Student: A tyrosine sits among the aliphatic side chains on the strands of this site. What holds a helical minibinder against such a surface? The target is a T9SS type A sorting domain-containing protein from Ignavibacteriota.

Target: MKSQTNFSLEQNYPNPFNPVTKISFHIPNVGDALYASATLGIYNILGELVTTLINQNLSAGKYEIEFDASNLTSGIYYYRLLTNNFTQTRKMLLVK

Starting binder: DRIEEIKETMETIEDVLKVLRKYVKYLEKQGGKNGASERLKKVKEQIKNFEKQYALLMKKLEKEEAKAKKSGEDSKSAKKKKKKKNQ

Predicted complex (target, then binder):
Amino acid sequence: MKSQTNFSLEQNYPNPFNPVTKISFHIPNVGDALYASATLGIYNILGELVTTLINQNLSAGKYEIEFDASNLTSGIYYYRLLTNNFTQTRKMLLVK
Amino acid sequence: DRIEEIKETMETIEDVLKVLRKYVKYLEKQGGKNGASERLKKVKEQIKNFEKQYALLMKKLEKEEAKAKKSGEDSKSAKKKKKKKNQ
Repeated sequence: MKSQTNFSLEQNYPNPFNPVTKISFHIPNVGDALYASATLGIYNILGELVTTLINQNLSAGKYEIEFDASNLTSGIYYYRLLTNNFTQTRKMLLVK
Repeated sequence: DRIEEIKETMETIEDVLKVLRKYVKYLEKQGGKNGASERLKKVKEQIKNFEKQYALLMKKLEKEEAKAKKSGEDSKSAKKKKKKKNQ
């Protein structure tokens, strides 16, 4: 499999969304380790944590997480994938 | 959060507000026909929420710009201290 040798965090789909979207990311093989510690969090525009979608050790592979924002107001939110070796943040647009 | 990221997010909100405000004008011309009154209430609430986010980002941008300026001023203050010592 040549398509994903690195971590990646994809743009959520749909975007804009109402109130459900999917967030996808990839965990590559990391040296000799079978697992990577991974956190996927949702943050407001002030950078405050709204909720944590993933906080666990994950094996290499592609992941798809459903996020339901029914309890949030319309606006822009960030989602961030954080591992020991990778950090990426993306914006998503909630229009309820 | 970097200053550039905040500015990009504020630009996105400006674009969204422009679209929503045009939609309000369209809905107001409908005069309550075809559910326009109910949709108008919803769009006005969306505008309120985006305006709140924009105001919060403006305050955050001011704070971040002040931090960057303060770091530059601390460097200038160190140079001033050296100059005064050499007098």

Tutor: That tyrosine is the target's Y78. The binder's first helix lies across it, with E5 and T9 touching the ring and T9 also forming a hydrogen bond to it. The same helix meets the target's I76, K91 and L93. The second helix runs from the target's V95 and K96, past S74 and G75, to a loop bearing I45 and L46. All the structures and binding effects here come from computation, not measurement.

Student: What does the binder replacement S77→A do?

Tutor: The score is about unchanged, so the starting design stays. Position 77, in the second helix, has no lasting contact with the target as either residue.

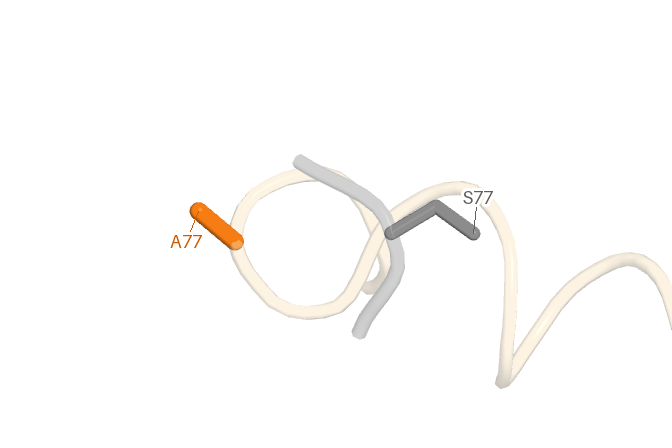
S77→A, with no target residue near enough to draw; close-ups show the old side chain in gray, the new in orange and target residues in blue. The close-ups each come from a single predicted structure, whose polar contacts are dashed; the text goes by what most predictions agree on, which may be fewer bonds.

Student: And D1→S/L56→Q?

Tutor: This mutant is superior by the score and becomes the best design so far. Position 1 makes no steady contact. In the second helix, L56 touches the target's I45, whereas Q56 reaches L46 too. Glutamine may suit this edge by packing with its stem while its tip stays in water, but either replacement could be responsible. The binder's E5 also leaves Y78.

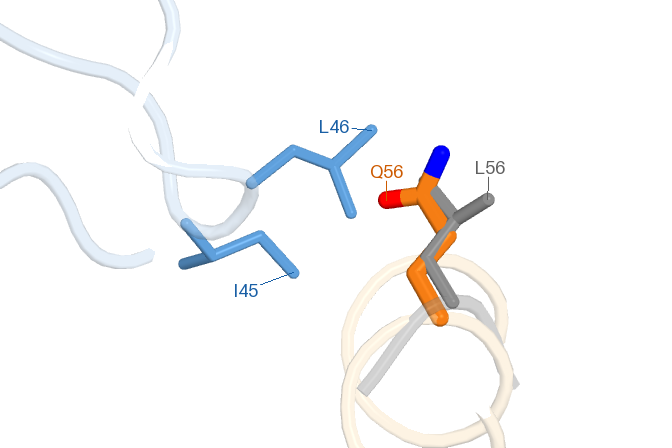
L56→Q beside the target's I45 and L46.

Student: Building on that, how does E5→M/T12→D fare?

Tutor: It ties with the best design so far and is not kept. Both positions are in the first helix. M5 packs against the target's Y78 and T89, and D12 trades threonine's contact with I76 for a salt bridge to K91. The chemistry looks reasonable, yet no net gain is predicted.

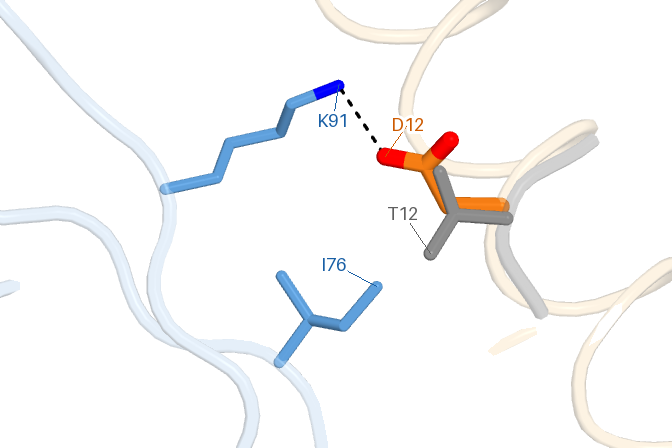
T12→D with the target's I76 and K91.

Student: What about E5→M/L20→K?

Tutor: That pair is predicted to boost binding, and both replacements carry forward. M5 again lies against Y78 and T89, where a flexible nonpolar chain suits the aromatic ring. K20 just grazes the target's V95, while L20 had no steady contact, and the binder's T12 now touches K91. Since the previous mutant also has M5, methionine alone cannot be given the credit.

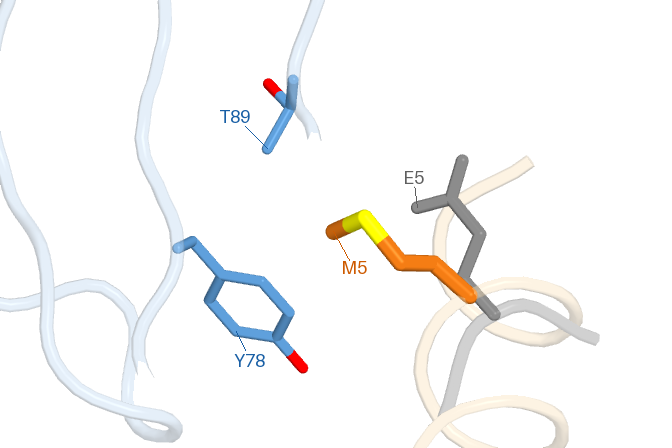
E5→M against the target's Y78 and T89.

Student: What happens with E8→S/K42→Y?

Tutor: It is far inferior by the score, so we drop it. E8 and K42 only brush the target's K91 and K96, respectively. S8 forms a hydrogen bond to K91, and Y42 rests on K96 and bonds to its backbone. The binder's Q53 loses some packing on I76, but the contacts hardly explain so large a fall.

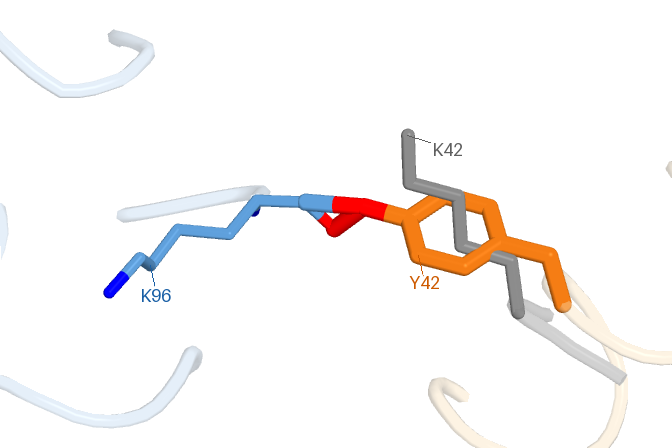
K42→Y beside the target's K96.

Student: And T9→M on its own?

Tutor: Predicted binding diminishes sharply, and the mutant is discarded. T9 fits against the target's I76 and Y78 and forms a hydrogen bond to the tyrosine. With methionine, the binder cannot be placed with confidence. A longer side chain without a hydroxyl probably fits this spot poorly.

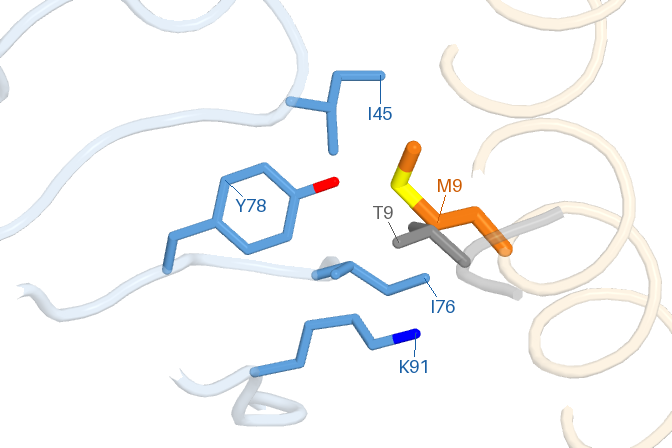
T9→M amid the target's I45, I76, Y78 and K91.

Student: How about T12→Y/Q56→A?

Tutor: By the score it is much inferior, and we leave it behind. T12 touches the target's I76 and K91, and Q56 touches I45, but the mutant has no reliable pose from which to read new contacts. A bulky ring at 12 might crowd the strands, or alanine might give up useful packing. The pair cannot tell us which.

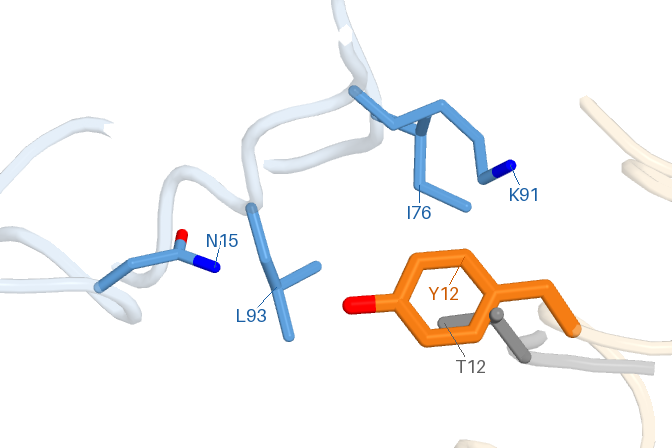
T12→Y near the target's N15, I76, K91 and L93.

Student: What does T12→D do alone, with M5 and K20 in place?

Tutor: It is predicted to boost binding, giving a new best design so far. Threonine's packing on the target's I76 and K91 gives way to a salt bridge with K91, and the binder's E8 forms one too. Complementing that positive charge is the likely benefit. This design differs from the tied E5→M/T12→D mutant only by K20, which suggests that K20 helps despite its faint contact.

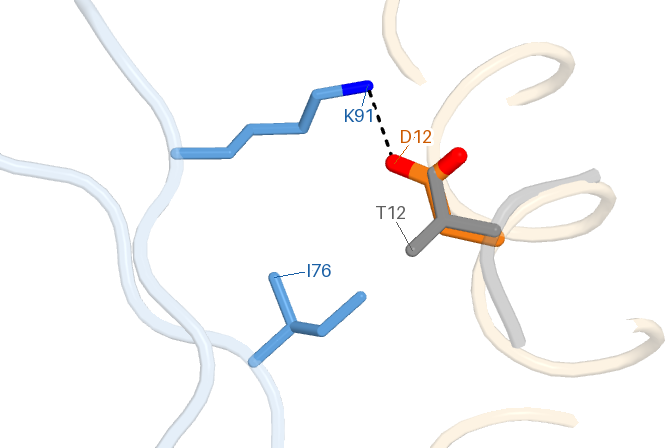
T12→D beside the target's K91 and I76.

Student: In the second helix, what comes of Q46→M/L57→F?

Tutor: A large drop in predicted binding, so neither is kept. The binder's Q46 forms a hydrogen bond to the backbone of the target's K96, which M46 replaces with packing on S74, V95 and K96. F57 touches I45 as leucine does. Despite some gains elsewhere, M5 and T9 lose their respective packing and hydrogen bond with Y78, and E8 loses its salt bridge. The binder may be shifting, though either replacement could cause that.

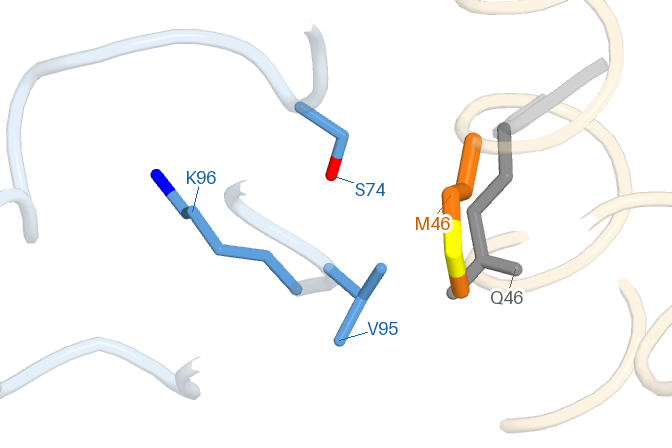
Q46→M with the target's S74, V95 and K96.

Student: And E8→S/N49→D?

Tutor: The mutant is superior by the score, and we carry both forward. S8 exchanges the salt bridge to the target's K91 for hydrogen bonds, one involving backbone, and the binder's M5 now touches K91 too. D49 lies against S74 just as asparagine does. Serine may let the helix settle closer, but its share is not isolated. This does make Y42 the likelier culprit in E8→S/K42→Y, although the backgrounds differ.

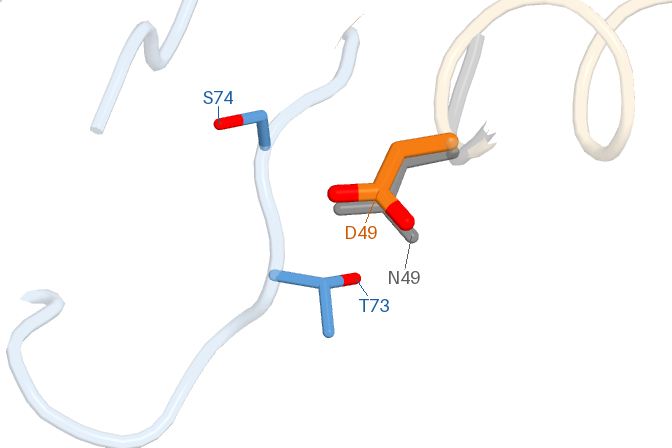
N49→D near the target's T73 and S74.

Student: What is the effect of T9→L?

Tutor: It is predicted to diminish binding greatly, so threonine stays. Leucine still packs against the target's I76 and Y78 but cannot form the hydrogen bond. The binder's M5 also loses T89 and K91, and S8 loses its backbone bond. Leucine and methionine are both larger than threonine and lack its hydroxyl, so size, polarity or both may matter.

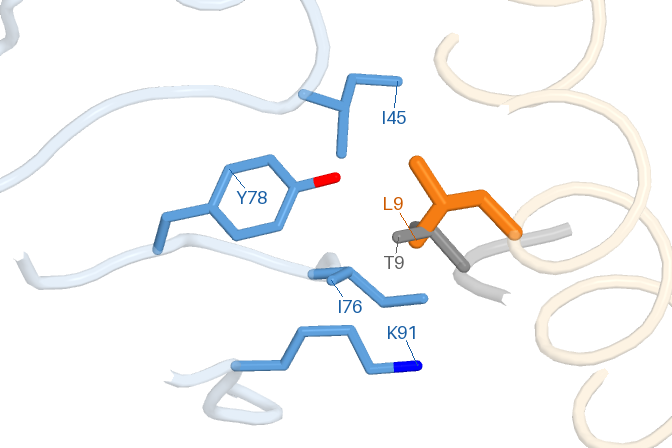
T9→L among the target's I45, I76, Y78 and K91.

Student: How does V16→I/R39→K compare?

Tutor: It comes out about level and is not adopted. Either valine or isoleucine at 16 rests on the target's L93, and neither basic residue at 39 holds a contact. S8's backbone bond to K91 disappears without an evident cost.

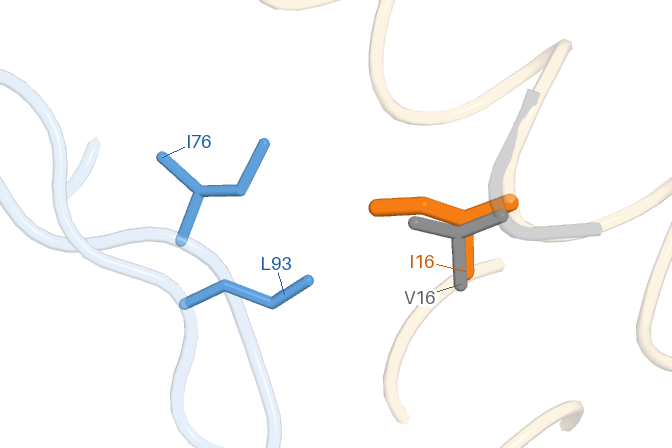
V16→I near the target's I76 and L93.

Student: And the binder's E45→R/S71→A?

Tutor: Predicted binding hardly moves, so the best design so far stands. R45 gains only a glancing touch on the target's K96, position 71 stays out of contact, and S8's backbone bond again goes.

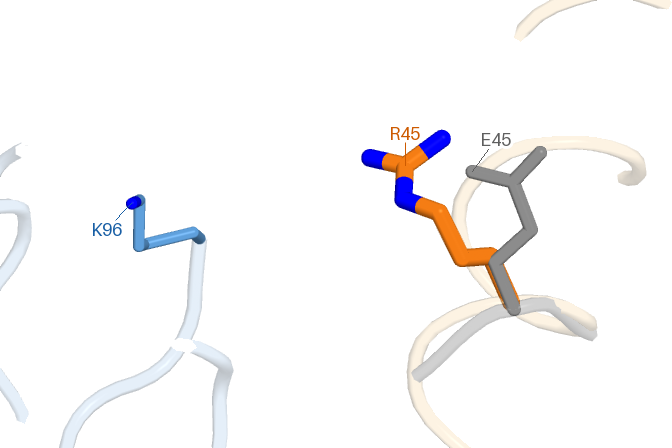
E45→R near the target's K96.

Student: What about V16→I/K85→G?

Tutor: The score shows no real difference, and we keep neither. I16 preserves the nonpolar contact with the target's L93, while position 85, in the binder's tail, has no steady partner. S8's backbone bond is absent here too.

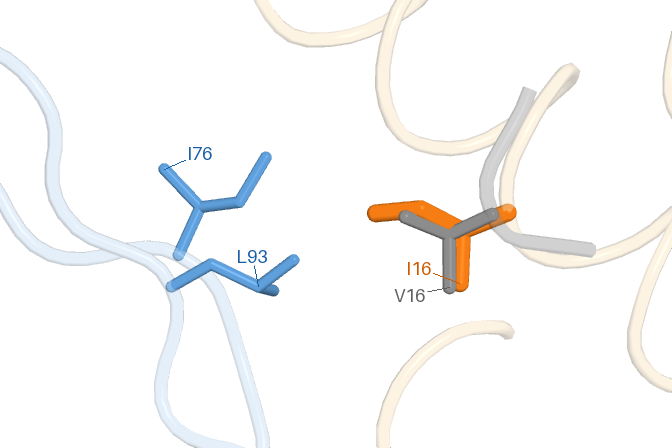
V16→I with the target's I76 and L93.

Student: And V16→I/K59→V?

Tutor: It is equivalent by the score and is set aside. I16 still meets L93, and neither residue at 59 engages the target. S8's backbone bond goes, as does the packing of T9 on Y78 and Q56 on I45. Across these pairings, isoleucine seems tolerated without offering an advantage.

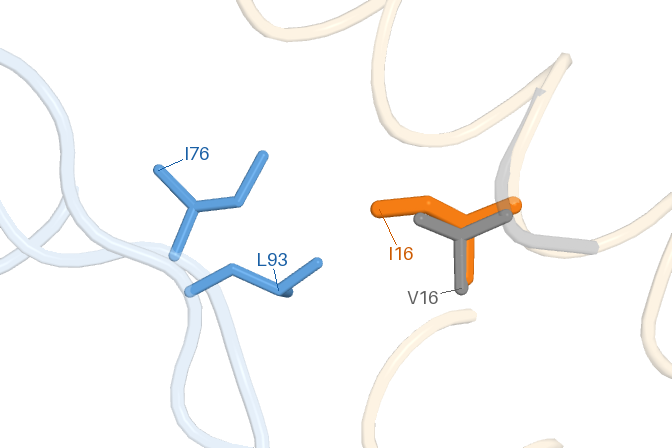
V16→I alongside the target's L93 and I76.

Student: What follows from K7→Y/S71→A?

Tutor: No appreciable change is predicted, so nothing carries forward. Neither position has a lasting target contact before or after, so the added ring in the first helix finds no partner.

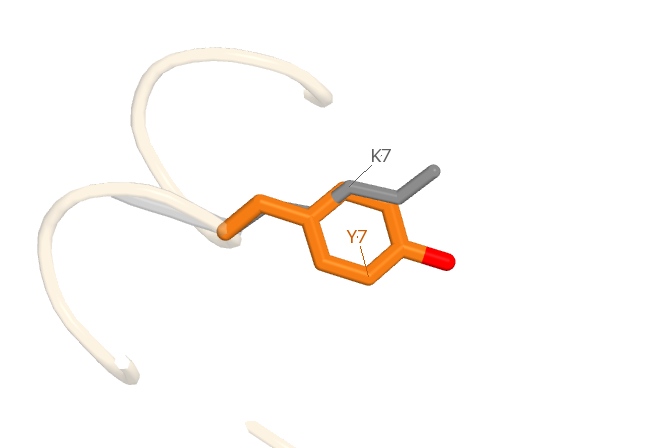
K7→Y, with no target residue near enough to draw.

Student: How does I13→L/Q53→E do?

Tutor: It is inferior by the score and is not retained. L13 keeps isoleucine's contact with the target's I76. E53, like glutamine, packs on I45 and G75 and bonds to the I76 backbone. However, M5 slips off T89, and T9 loses its packing on Y78. A charge at 53 may be costly against this largely nonpolar patch, or leucine's different branching may disturb the first helix.

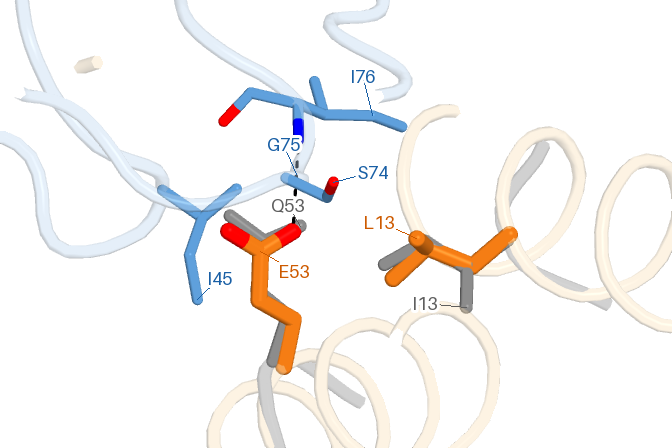
Q53→E and I13→L with the target's I45, S74, G75 and I76.

Student: And Q53→M?

Tutor: Binding is predicted to diminish steeply, so glutamine remains. Methionine keeps the packing on the target's I45 and G75 but loses the hydrogen bond to the I76 backbone. The binder's Q46 also loses its bond to K96, D49 leaves S74, and T9 stops packing on Y78. A neutral amide seems best suited here, bonding where methionine cannot and without glutamate's charge.

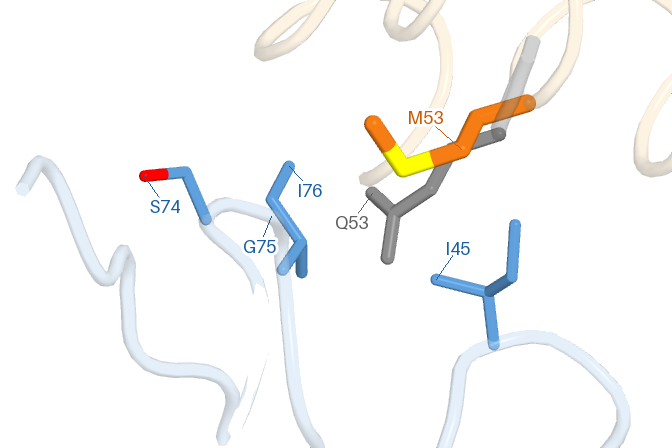
Q53→M with the target's I45, S74, G75 and I76.

Student: Which design is best overall?

Tutor: The one reached with E8→S/N49→D, which carries D1→S/E5→M/E8→S/T12→D/L20→K/N49→D/L56→Q in all. It is far superior to the start by the score, and its predicted interface is confident.

Final binder: SRIEMIKSTMEDIEDVLKVKRKYVKYLEKQGGKNGASERLKKVKEQIKDFEKQYAQLMKKLEKEEAKAKKSGEDSKSAKKKKKKKNQ

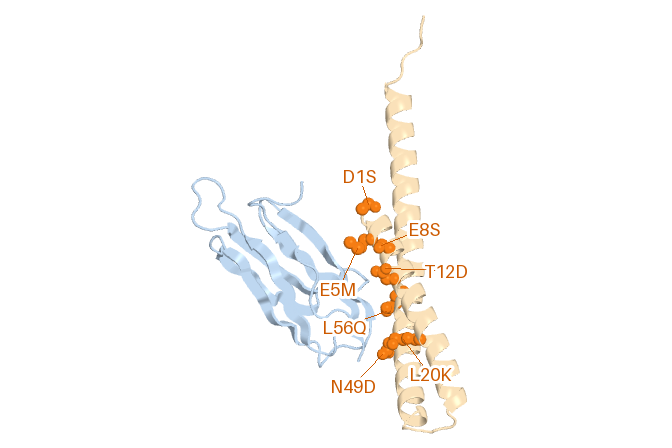
The final complex, with the target in pale blue, the binder in pale orange and side chains that differ from the start as orange spheres.

Student: So what does this target want from a binder?

Tutor: The predictions favor nonpolar packing held in place by a few polar contacts. On the binder's first helix, that means a small, hydroxyl-bearing threonine at 9 for the target's Y78 and an aspartate at 12 for K91. The best design also has M5 against Y78, S8 bonding to K91 and lysine at 20, though each arrived with another replacement. I13 covers I76, and either valine or isoleucine at 16 suits L93.

On the second helix, they favor glutamine at 53 for the backbone of the target's I76, and probably at 46 for that of K96. The binder's F50 covers S74, G75 and L93, with D49 also on S74, while Q56, L57 and K60 meet the loop at I45 and L46.

They argue against larger nonpolar residues at 9 and methionine at 53. Aromatic rings at 12, 42 and 57 are suspect, but appear only in pairs. Replacements away from the interface mostly change little, and extra contacts alone do not guarantee better predicted binding.